# Substitutions in a nanobody directed at a DUF4248 protein

The target is a DUF4248 domain-containing protein from Bacteroidota, and the sequence used may be a single domain of it. The site consists of helical surface and neighbouring loops.

Target sequence: MLQDEEAYKVKAYYKYELAKMYNVCTKTFSTWIHMYIGELQQFGYTRHTKLLRPEIVRFLFERLGEP

Starting nanobody (VHH) sequence: QVQLVESGGGLVQAGGSLRLSCVVSGSPPSNIIMGWYRQAPGKQRELVAAINSQDGTSYVDSVKGRFTISKDNAKKTVYLQMNSLKPEDTADYFCNLYPPSRGREEVWGQGTQVTVSS

Computed backbone of the complex, before any changes:
């Protein structure tokens, strides 16, 4: 059974990097995460944000599941 | 064993409205994401709208203000209300269930065709 340690790192990622990890295009990934826009804004996220800080990444892993 | 069955597609004149339905059968996981995707001839399948288990919604820009995703938990049904339809909305529309757990597979419906004539 393969280990999962590479898939579980919580760190900063560019939005396009997370999209690739979830196997979707960046446009789809943006649409997905904007379901949580109210919570993301509390972390300082805007629609212009490209680099997602670790706090945002942790939140998204909890909501979308880990990639 | 979760299954998705779409209905409500058809032929409609530009400016018209349709409501798509997606009935979920079986025992889906909690905390799922449901989505409507579409695929036009010669194009890749694209997400149109998504809804999470807490009724958070999001839409692609091309349909904002015209389409509304919603759900009825008692009927285990997800809806896509499509208003002000345009010829470019012509596509096969697919319901999708995305489980949040790693290793679980997405579930897709068979699709329902929407054709918008001018």
């Amino acid at each position: 059974m393969l280990q999962d340690e590479e898939a579980y790192k919580v760190k900063a990622y560019y939005k396009y990097e997370l999209a690739k990890m979830y196997n979707v295009c960046t446009k789809t990934f943006s649409t997905w995460i904007h379901m949580y826009i109210g919570e993301l804004q509390q972390f300082g996220y805007t629609r212009h944000t490209k680099l997602l800080r670790p706090e945002i990444v942790r939140f998204l892993f909890e909501r979308l599941g880990e990639p | 064993q979760v299954q998705l069955v779409e209905s409500g597609g058809g032929l409609v004149q530009a400016g018209g409205s349709l409501r798509l339905s997606c009935v979920v059968s079986g025992s889906p996981p909690s905390n799922i994401i449901m989505g409507w995707y579409r695929q036009a001839p010669g194009k890749q399948r694209e997400l149109v709208a998504a809804i999470n288990s807490q009724d958070g919604t999001s839409y692609v820009d091309s349909v904002k203000g015209r389409f509304t995703i919603s759900k009825d938990n008692a009927k285990k049904t997800v809806y896509l209300q499509m208003n002000s339809l345009k010829p470019e909305d012509t596509a096969d529309y697919f319901c999708n269930l995305y489980p949040p757990s790693r290793g679980r597979e997405e579930v897709w419906g068979q699709g329902t065709q929407v054709t918008v004539s001018s």

Numbering is sequential along each chain and follows no antibody scheme. The target's helices present Thr28, Thr31, Trp32, His34, Met35 and Tyr36, and a loop presents Pro67. The starting binder meets them with all three complementarity-determining regions (CDRs) and part of its framework. All structures and changes in binding come from computation, not from experiment. Each candidate is made from the running best, initially the starting design, and compared with it.

## 1. Alanine 50 to tyrosine

Changing alanine 50 to tyrosine in CDR2 gives a far lower predicted affinity. The small methyl group of Ala50 rests against target Met35, whereas the tyrosine candidate has no reliably modelled pose. The aromatic ring probably needs more room than this part of the interface offers.

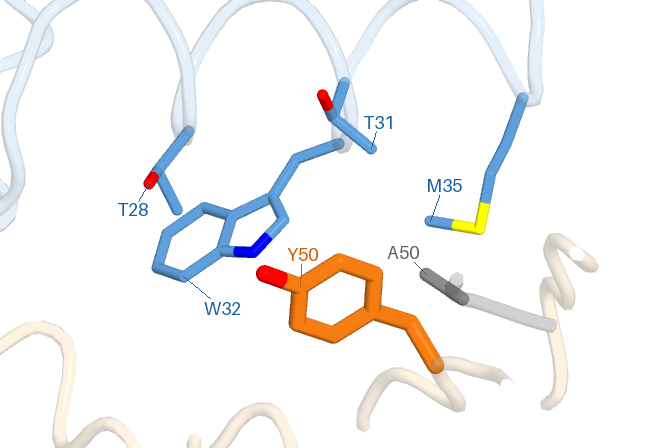
Alanine 50 to tyrosine, with the old side chain in gray, the new one in orange, and target Thr28, Thr31, Trp32 and Met35 in blue. Only one of the repeated predictions is pictured each time, with dashes for its possible hydrogen bonds; the description keeps to bonds found in a majority of the models.

## 2. Isoleucine 33 to glycine

The CDR1 substitution isoleucine 33 to glycine is expected to reduce affinity sharply. Binder Ile33 makes a hydrophobic contact with target Met35, and without it the model finds no convincing complex. Glycine removes that nonpolar surface and makes the backbone more flexible, either of which could account for the loss.

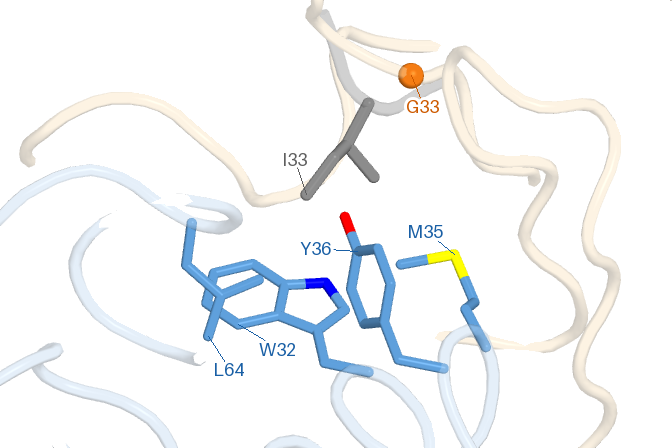
Isoleucine 33 to glycine, overlaid on the earlier pose beside target Trp32, Met35, Tyr36 and Leu64.

## 3. Alanine 50 to tryptophan

With alanine 50 changed to tryptophan, the candidate underperforms in silico by a wide margin. Alanine fits against target Met35, but the tryptophan variant cannot be placed with confidence. Together with the tyrosine result, this suggests that a large ring here keeps the two surfaces apart.

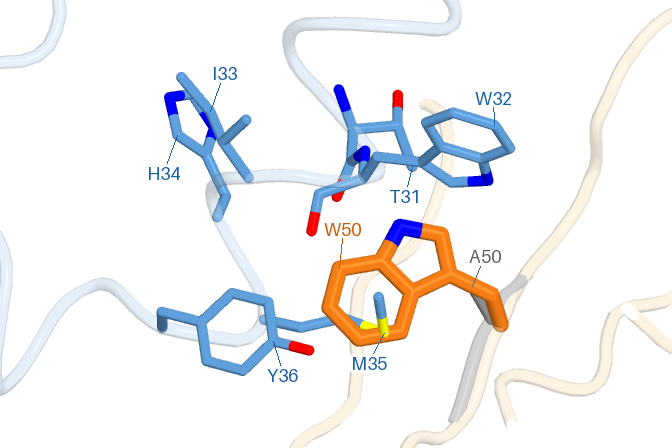
Alanine 50 to tryptophan, overlaid on the earlier pose beside target residues Thr31 through Tyr36.

## 4. Tyrosine 59 to phenylalanine

Predicted affinity is about the same after changing tyrosine 59 to phenylalanine in CDR2. Either ring only grazes target Thr31, so the hydroxyl that distinguishes them appears to contribute little. The starting design remains the running best.

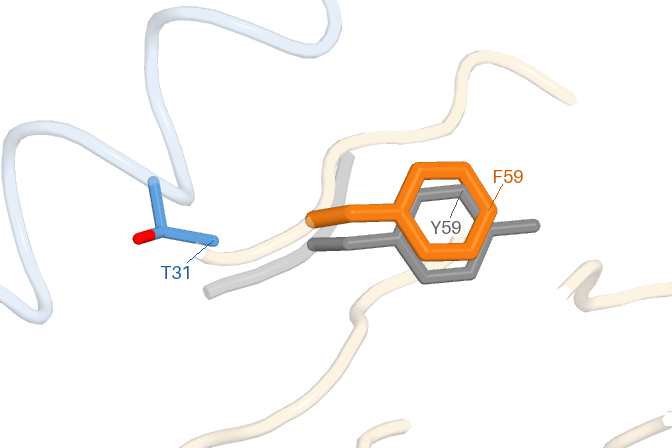
Tyrosine 59 to phenylalanine, shown with target Thr31.

## 5. Isoleucine 51 to threonine

Isoleucine 51 to threonine, also in CDR2, performs on a par with the running best in silico and is not kept. Both residues make only marginal contact with target Met35. Threonine is smaller and more polar, but this seems to matter little at a position so lightly engaged.

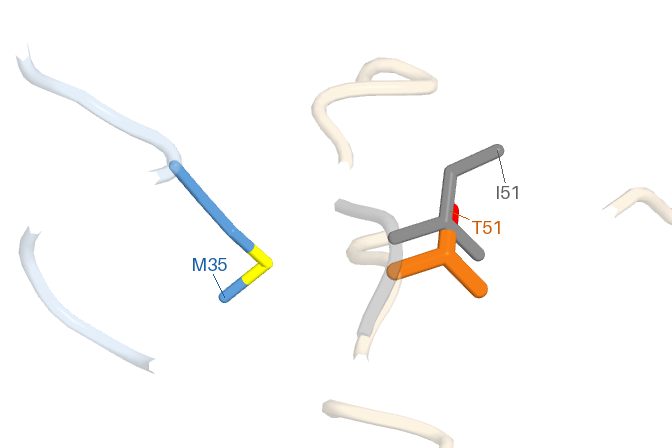
Isoleucine 51 to threonine, shown with target Met35.

## 6. Arginine 102 to aspartate

Changing arginine 102 to aspartate in CDR3 makes the nanobody less likely to bind, by the model. Arg102 lies against target Pro67, while the aspartate candidate has no dependable pose. The target is acidic here, with Asp4 and Glu66 nearby, so a short, negative side chain plausibly loses reach and adds repulsion.

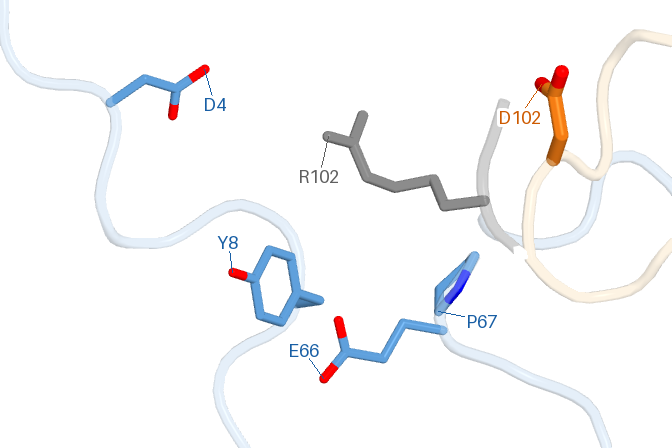
Arginine 102 to aspartate, with target Asp4, Tyr8, Glu66 and Pro67.

## 7. Serine 58 to arginine

Serine 58 to arginine in CDR2 is expected to reduce affinity greatly. Ser58 hydrogen-bonds to the backbone of target Thr31 and nestles against Thr31, His34 and Met35. With arginine, no well-defined complex emerges. Its long side chain probably cannot fit where serine approaches the helix so closely.

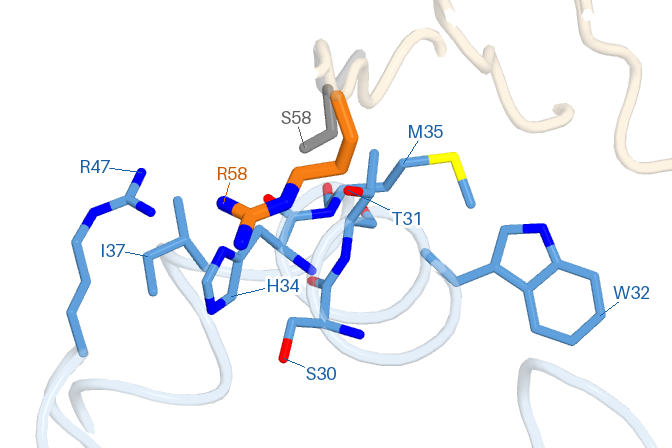
Serine 58 to arginine, overlaid on the earlier pose with target residues including Thr31, His34, Met35 and Arg47.

## 8. Glutamine 54 to histidine

The candidate carrying glutamine 54 to histidine in CDR2 has a lower predicted affinity. Gln54 only brushes target Arg63, and His54 has no consistent contact with the target. The binder also shifts, and its Asn52 no longer rests on target Tyr36. The loss may stem from this movement, since the faint original contact explains little.

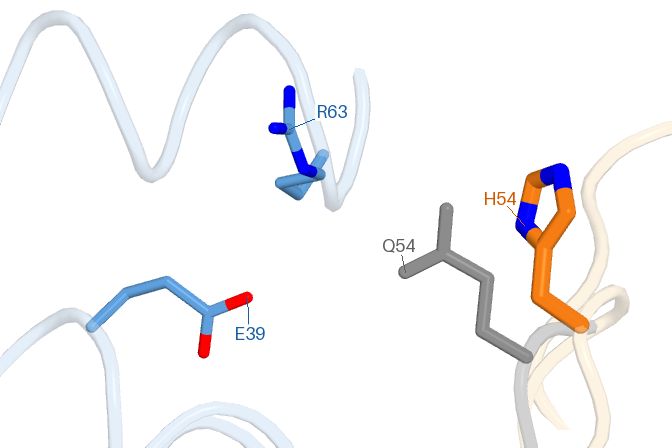
Glutamine 54 to histidine, with target Glu39 and Arg63.

## 9. Alanine 50 to valine

Changing alanine 50 to valine leaves predicted affinity essentially unchanged. Valine keeps the contact with target Met35 and also reaches Trp32, without evident benefit. The position thus appears to have room for a modest aliphatic side chain, though not for the aromatic ones tried. Alanine stays in the running best.

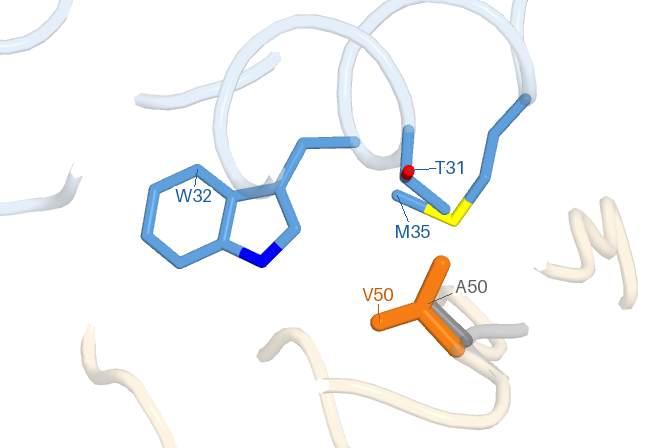
Alanine 50 to valine, with target Thr31, Trp32 and Met35.

## 10. Glycine 56 to asparagine

Glycine 56 to asparagine in CDR2 is expected to enhance affinity, and this candidate becomes the running best. Glycine scarcely reaches target Met35, whereas asparagine has a side chain that settles against it. Elsewhere, binder Ser101 gains a hydrogen bond to the backbone of target Glu66, and binder Asn52 loses its packing against target Tyr36. Fuller enclosure of Met35 is a likely source of the gain.

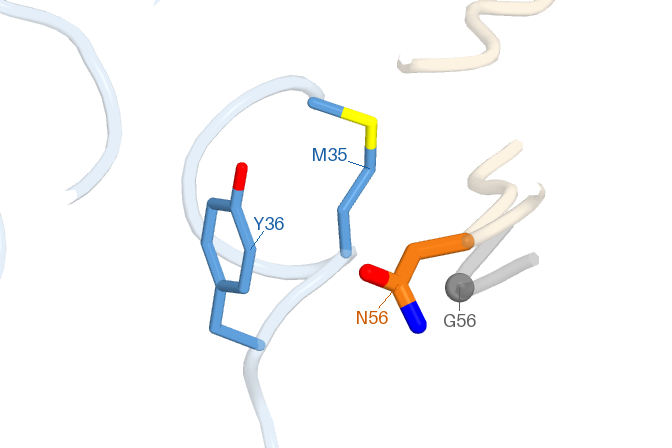
Glycine 56 to asparagine, with target Met35 and Tyr36.

## 11. Isoleucine 33 to leucine

Isoleucine 33 to leucine underperforms the new running best in silico. Both side chains contact target Trp32 and Met35, but with leucine, binder Ser58 loses touch with target His34 and the hydrogen bond from binder Ser101 disappears. A new salt bridge between binder Glu46 and target Lys27 evidently does not compensate. Because the two residues are isomers, the preference probably reflects shape: branching next to the backbone may seat the binder better.

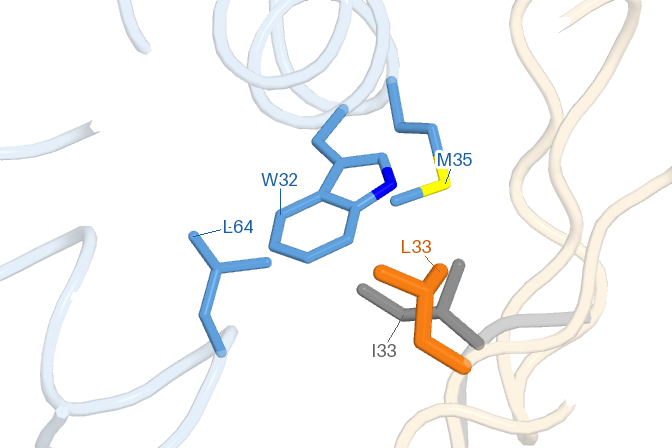
Isoleucine 33 to leucine, with target Trp32, Met35 and Leu64.

## 12. Threonine 57 to arginine

After threonine 57 is changed to arginine in CDR2, the nanobody is about as likely to bind, by the model, and the running best stands. Threonine skims target His34 and Met35, and arginine skims only Met35. The added length and charge are probably tolerated because they stay largely outside the interface.

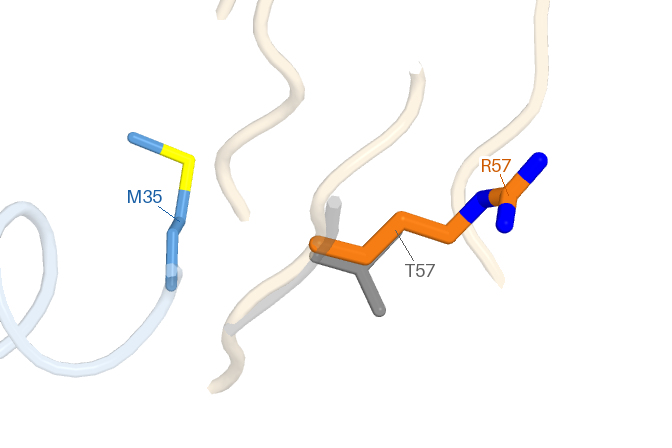
Threonine 57 to arginine, shown with target Met35.

## 13. Serine 58 to tyrosine

Predicted affinity is far lower when serine 58 is changed to tyrosine. Serine sits against target Thr31, His34 and Met35 and bonds to the Thr31 backbone, while the tyrosine candidate yields no trustworthy pose. Tyrosine also has a hydroxyl, but carries it at the far end of a rigid ring. As with arginine, excess bulk is the likely problem.

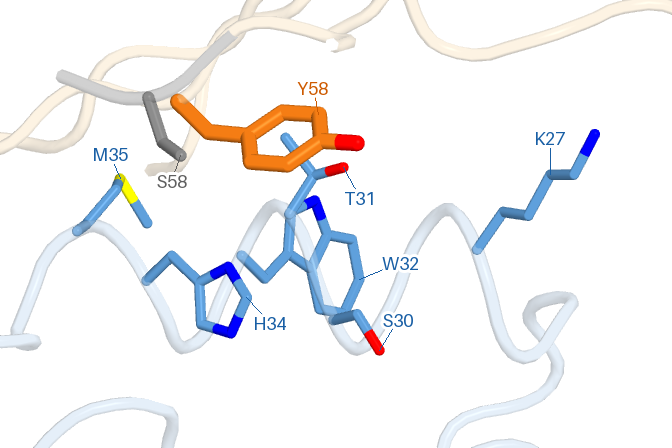
Serine 58 to tyrosine, overlaid on the earlier pose with target residues including Lys27, Thr31, His34 and Met35.

## 14. Serine 101 to glycine

The CDR3 substitution serine 101 to glycine is expected to have little effect on affinity and is not retained. Ser101 contacts target Gly65 and Glu66 and hydrogen-bonds to the Glu66 backbone, whereas glycine keeps only a faint contact with Glu66. That bond appears dispensable, perhaps because water can satisfy the same groups.

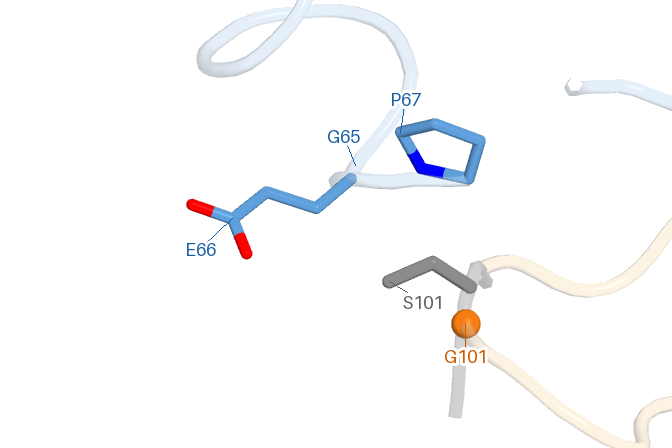
Serine 101 to glycine, with target Gly65, Glu66 and Pro67.

## 15. Serine 101 to arginine

Serine 101 to arginine roughly matches the running best in silico, so serine stays. Arginine lies against target Glu66 but gives up the backbone hydrogen bond and the Gly65 contact, while binder Glu46 gains a salt bridge to target Lys27. The arginine itself forms no salt bridge, which suggests that merely placing a positive charge near an acidic residue is not enough.

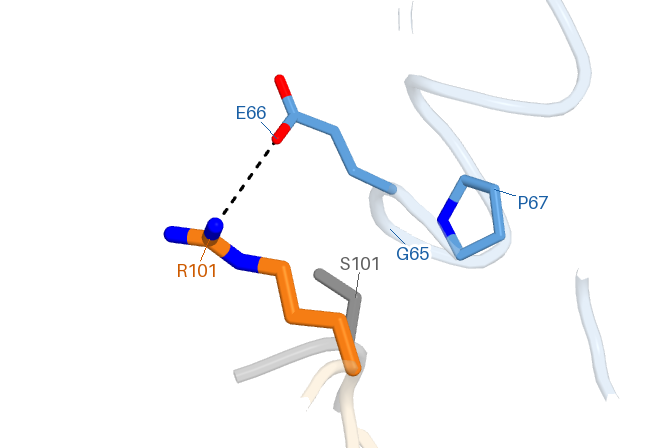
Serine 101 to arginine, with target Gly65, Glu66 and Pro67.

## 16. Tyrosine 98 to lysine

Changing tyrosine 98 to lysine in CDR3 lowers predicted affinity. In the running best, Tyr98 leans on target Trp32 and hydrogen-bonds to the backbone of target Tyr22. Lysine still reaches Trp32 but lacks that bond, and binder Ser101 also loses its bond to target Glu66. A flexible, charged chain is probably a poor substitute for a ring that both covers tryptophan and positions a hydroxyl.

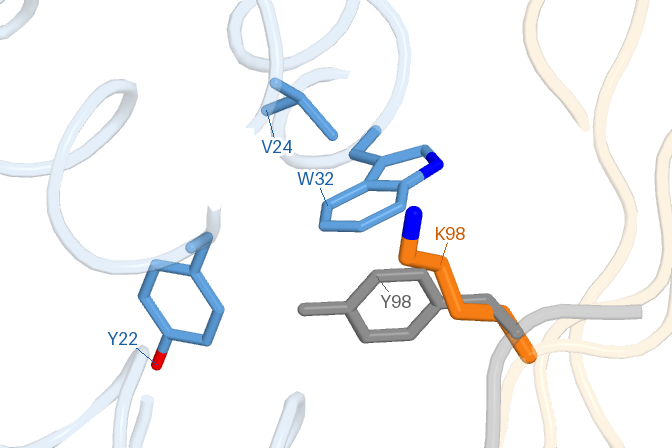
Tyrosine 98 to lysine, with target Tyr22, Val24 and Trp32.

## 17. Asparagine 52 to aspartate

Asparagine 52 to aspartate in CDR2 gives a far higher predicted affinity and is carried forward alongside Asn56. Asn52 already touches target Met35 and hydrogen-bonds to target Tyr36. Aspartate keeps both interactions and also packs against Tyr36, as binder Asn56 now does. Elsewhere, binder Glu46 forms a salt bridge with target Lys27, and binder Ser101 loses its bond to target Glu66.

The two side chains are nearly the same size, but a carboxylate is a stronger hydrogen-bond acceptor than an amide. A better bond to the Tyr36 hydroxyl, with closer packing around the ring, plausibly explains the large effect.

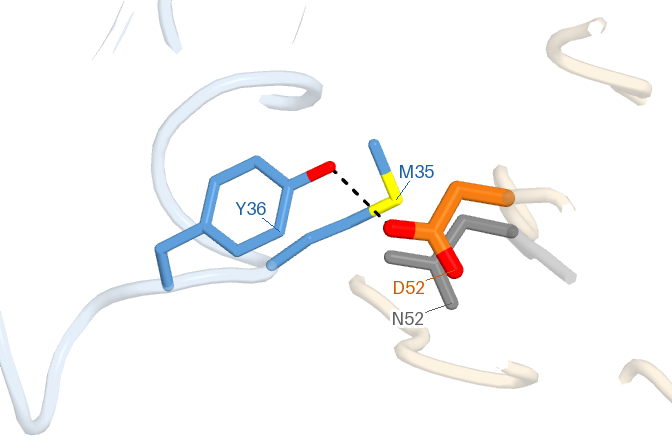
Asparagine 52 to aspartate, with target Met35 and Tyr36.

## 18. Proline 100 to glutamine

With proline 100 changed to glutamine in CDR3, the candidate outperforms the running best in silico and replaces it. Proline makes only glancing contact with target Leu64 and Glu66. Glutamine rests on Leu64 and hydrogen-bonds to the backbones of target Arg63 and Leu64, although binder Arg102 loses a salt bridge to target Glu5. Unlike proline, glutamine can donate hydrogen bonds, which probably suits the carbonyl groups exposed where the target's helix gives way to a loop.

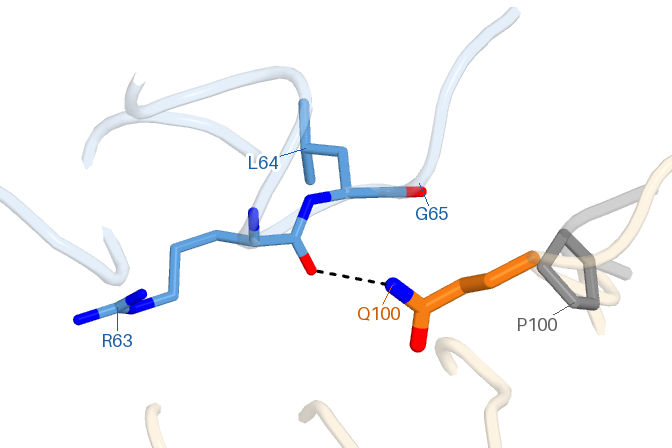
Proline 100 to glutamine, with target Arg63, Leu64 and Gly65.

## 19. Asparagine 56 to glycine

Changing asparagine 56 to glycine makes the nanobody much less likely to bind, by the model, so asparagine is kept. Asn56 covers both target Met35 and Tyr36, whereas glycine hardly reaches Met35. The loss is larger than the gain from the opposite substitution in candidate 10, possibly because Asn56 also engages Tyr36 once binder Asp52 is present.

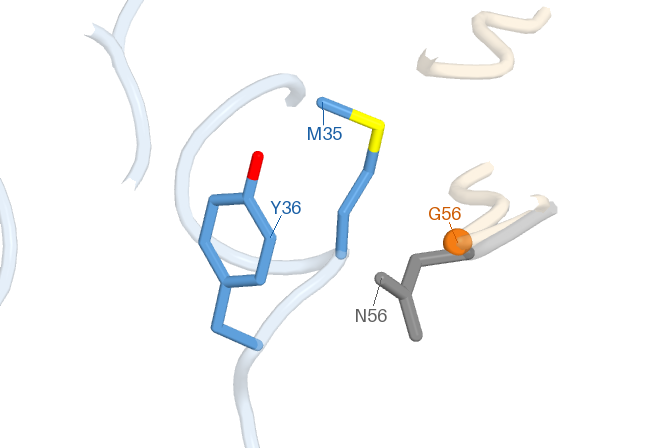
Asparagine 56 to glycine, with target Met35 and Tyr36.

## The resulting design

Candidate 18 is the best overall, with a far higher predicted affinity than the starting design. It combines glycine 56 to asparagine, asparagine 52 to aspartate and proline 100 to glutamine.

Final sequence: QVQLVESGGGLVQAGGSLRLSCVVSGSPPSNIIMGWYRQAPGKQRELVAAIDSQDNTSYVDSVKGRFTISKDNAKKTVYLQMNSLKPEDTADYFCNLYPQSRGREEVWGQGTQVTVSS

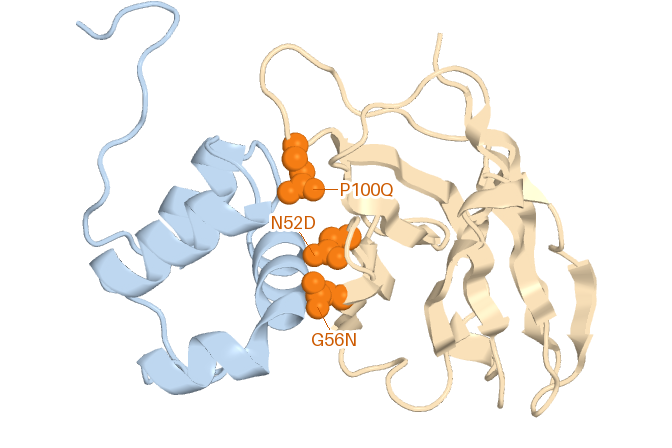
The whole final complex, with the target in pale blue, the binder in pale orange and the side chains that differ from the start as orange spheres.

## What the target asks of a binder

The predictions favor a binder that closely surrounds target Met35 and its aromatic neighbours. Binder Ile33 covers Trp32 and Met35, and is preferred to both leucine and glycine. Binder Asp52 and Asn56 lie against Met35 and Tyr36, with a carboxylate at position 52 favored over an amide as the hydrogen-bond partner of Tyr36. A small serine at binder position 58 reaches the backbone of target Thr31. Framework Leu47, which is not varied, covers target Thr28 and Thr31.

In CDR3, the favored residues combine packing with hydrogen bonds to the target's backbone. Tyr98 rests on target Trp32 and bonds to Tyr22, and Gln100 rests on target Leu64 and bonds to Arg63 and Leu64. Arg102 lies against target Pro67 and bonds to Glu6 and Pro67.

The substitutions tried at binder positions 51, 57, 59 and 101 make little computed difference. The predictions argue against large side chains at 50 and 58, glycine at 33 and 56, histidine at 54, lysine at 98, and aspartate at 102 beside the target's acidic loops. Overall, they favor a snug fit around Met35, bordered by polar groups placed to bond with Tyr36 and the target's exposed backbone.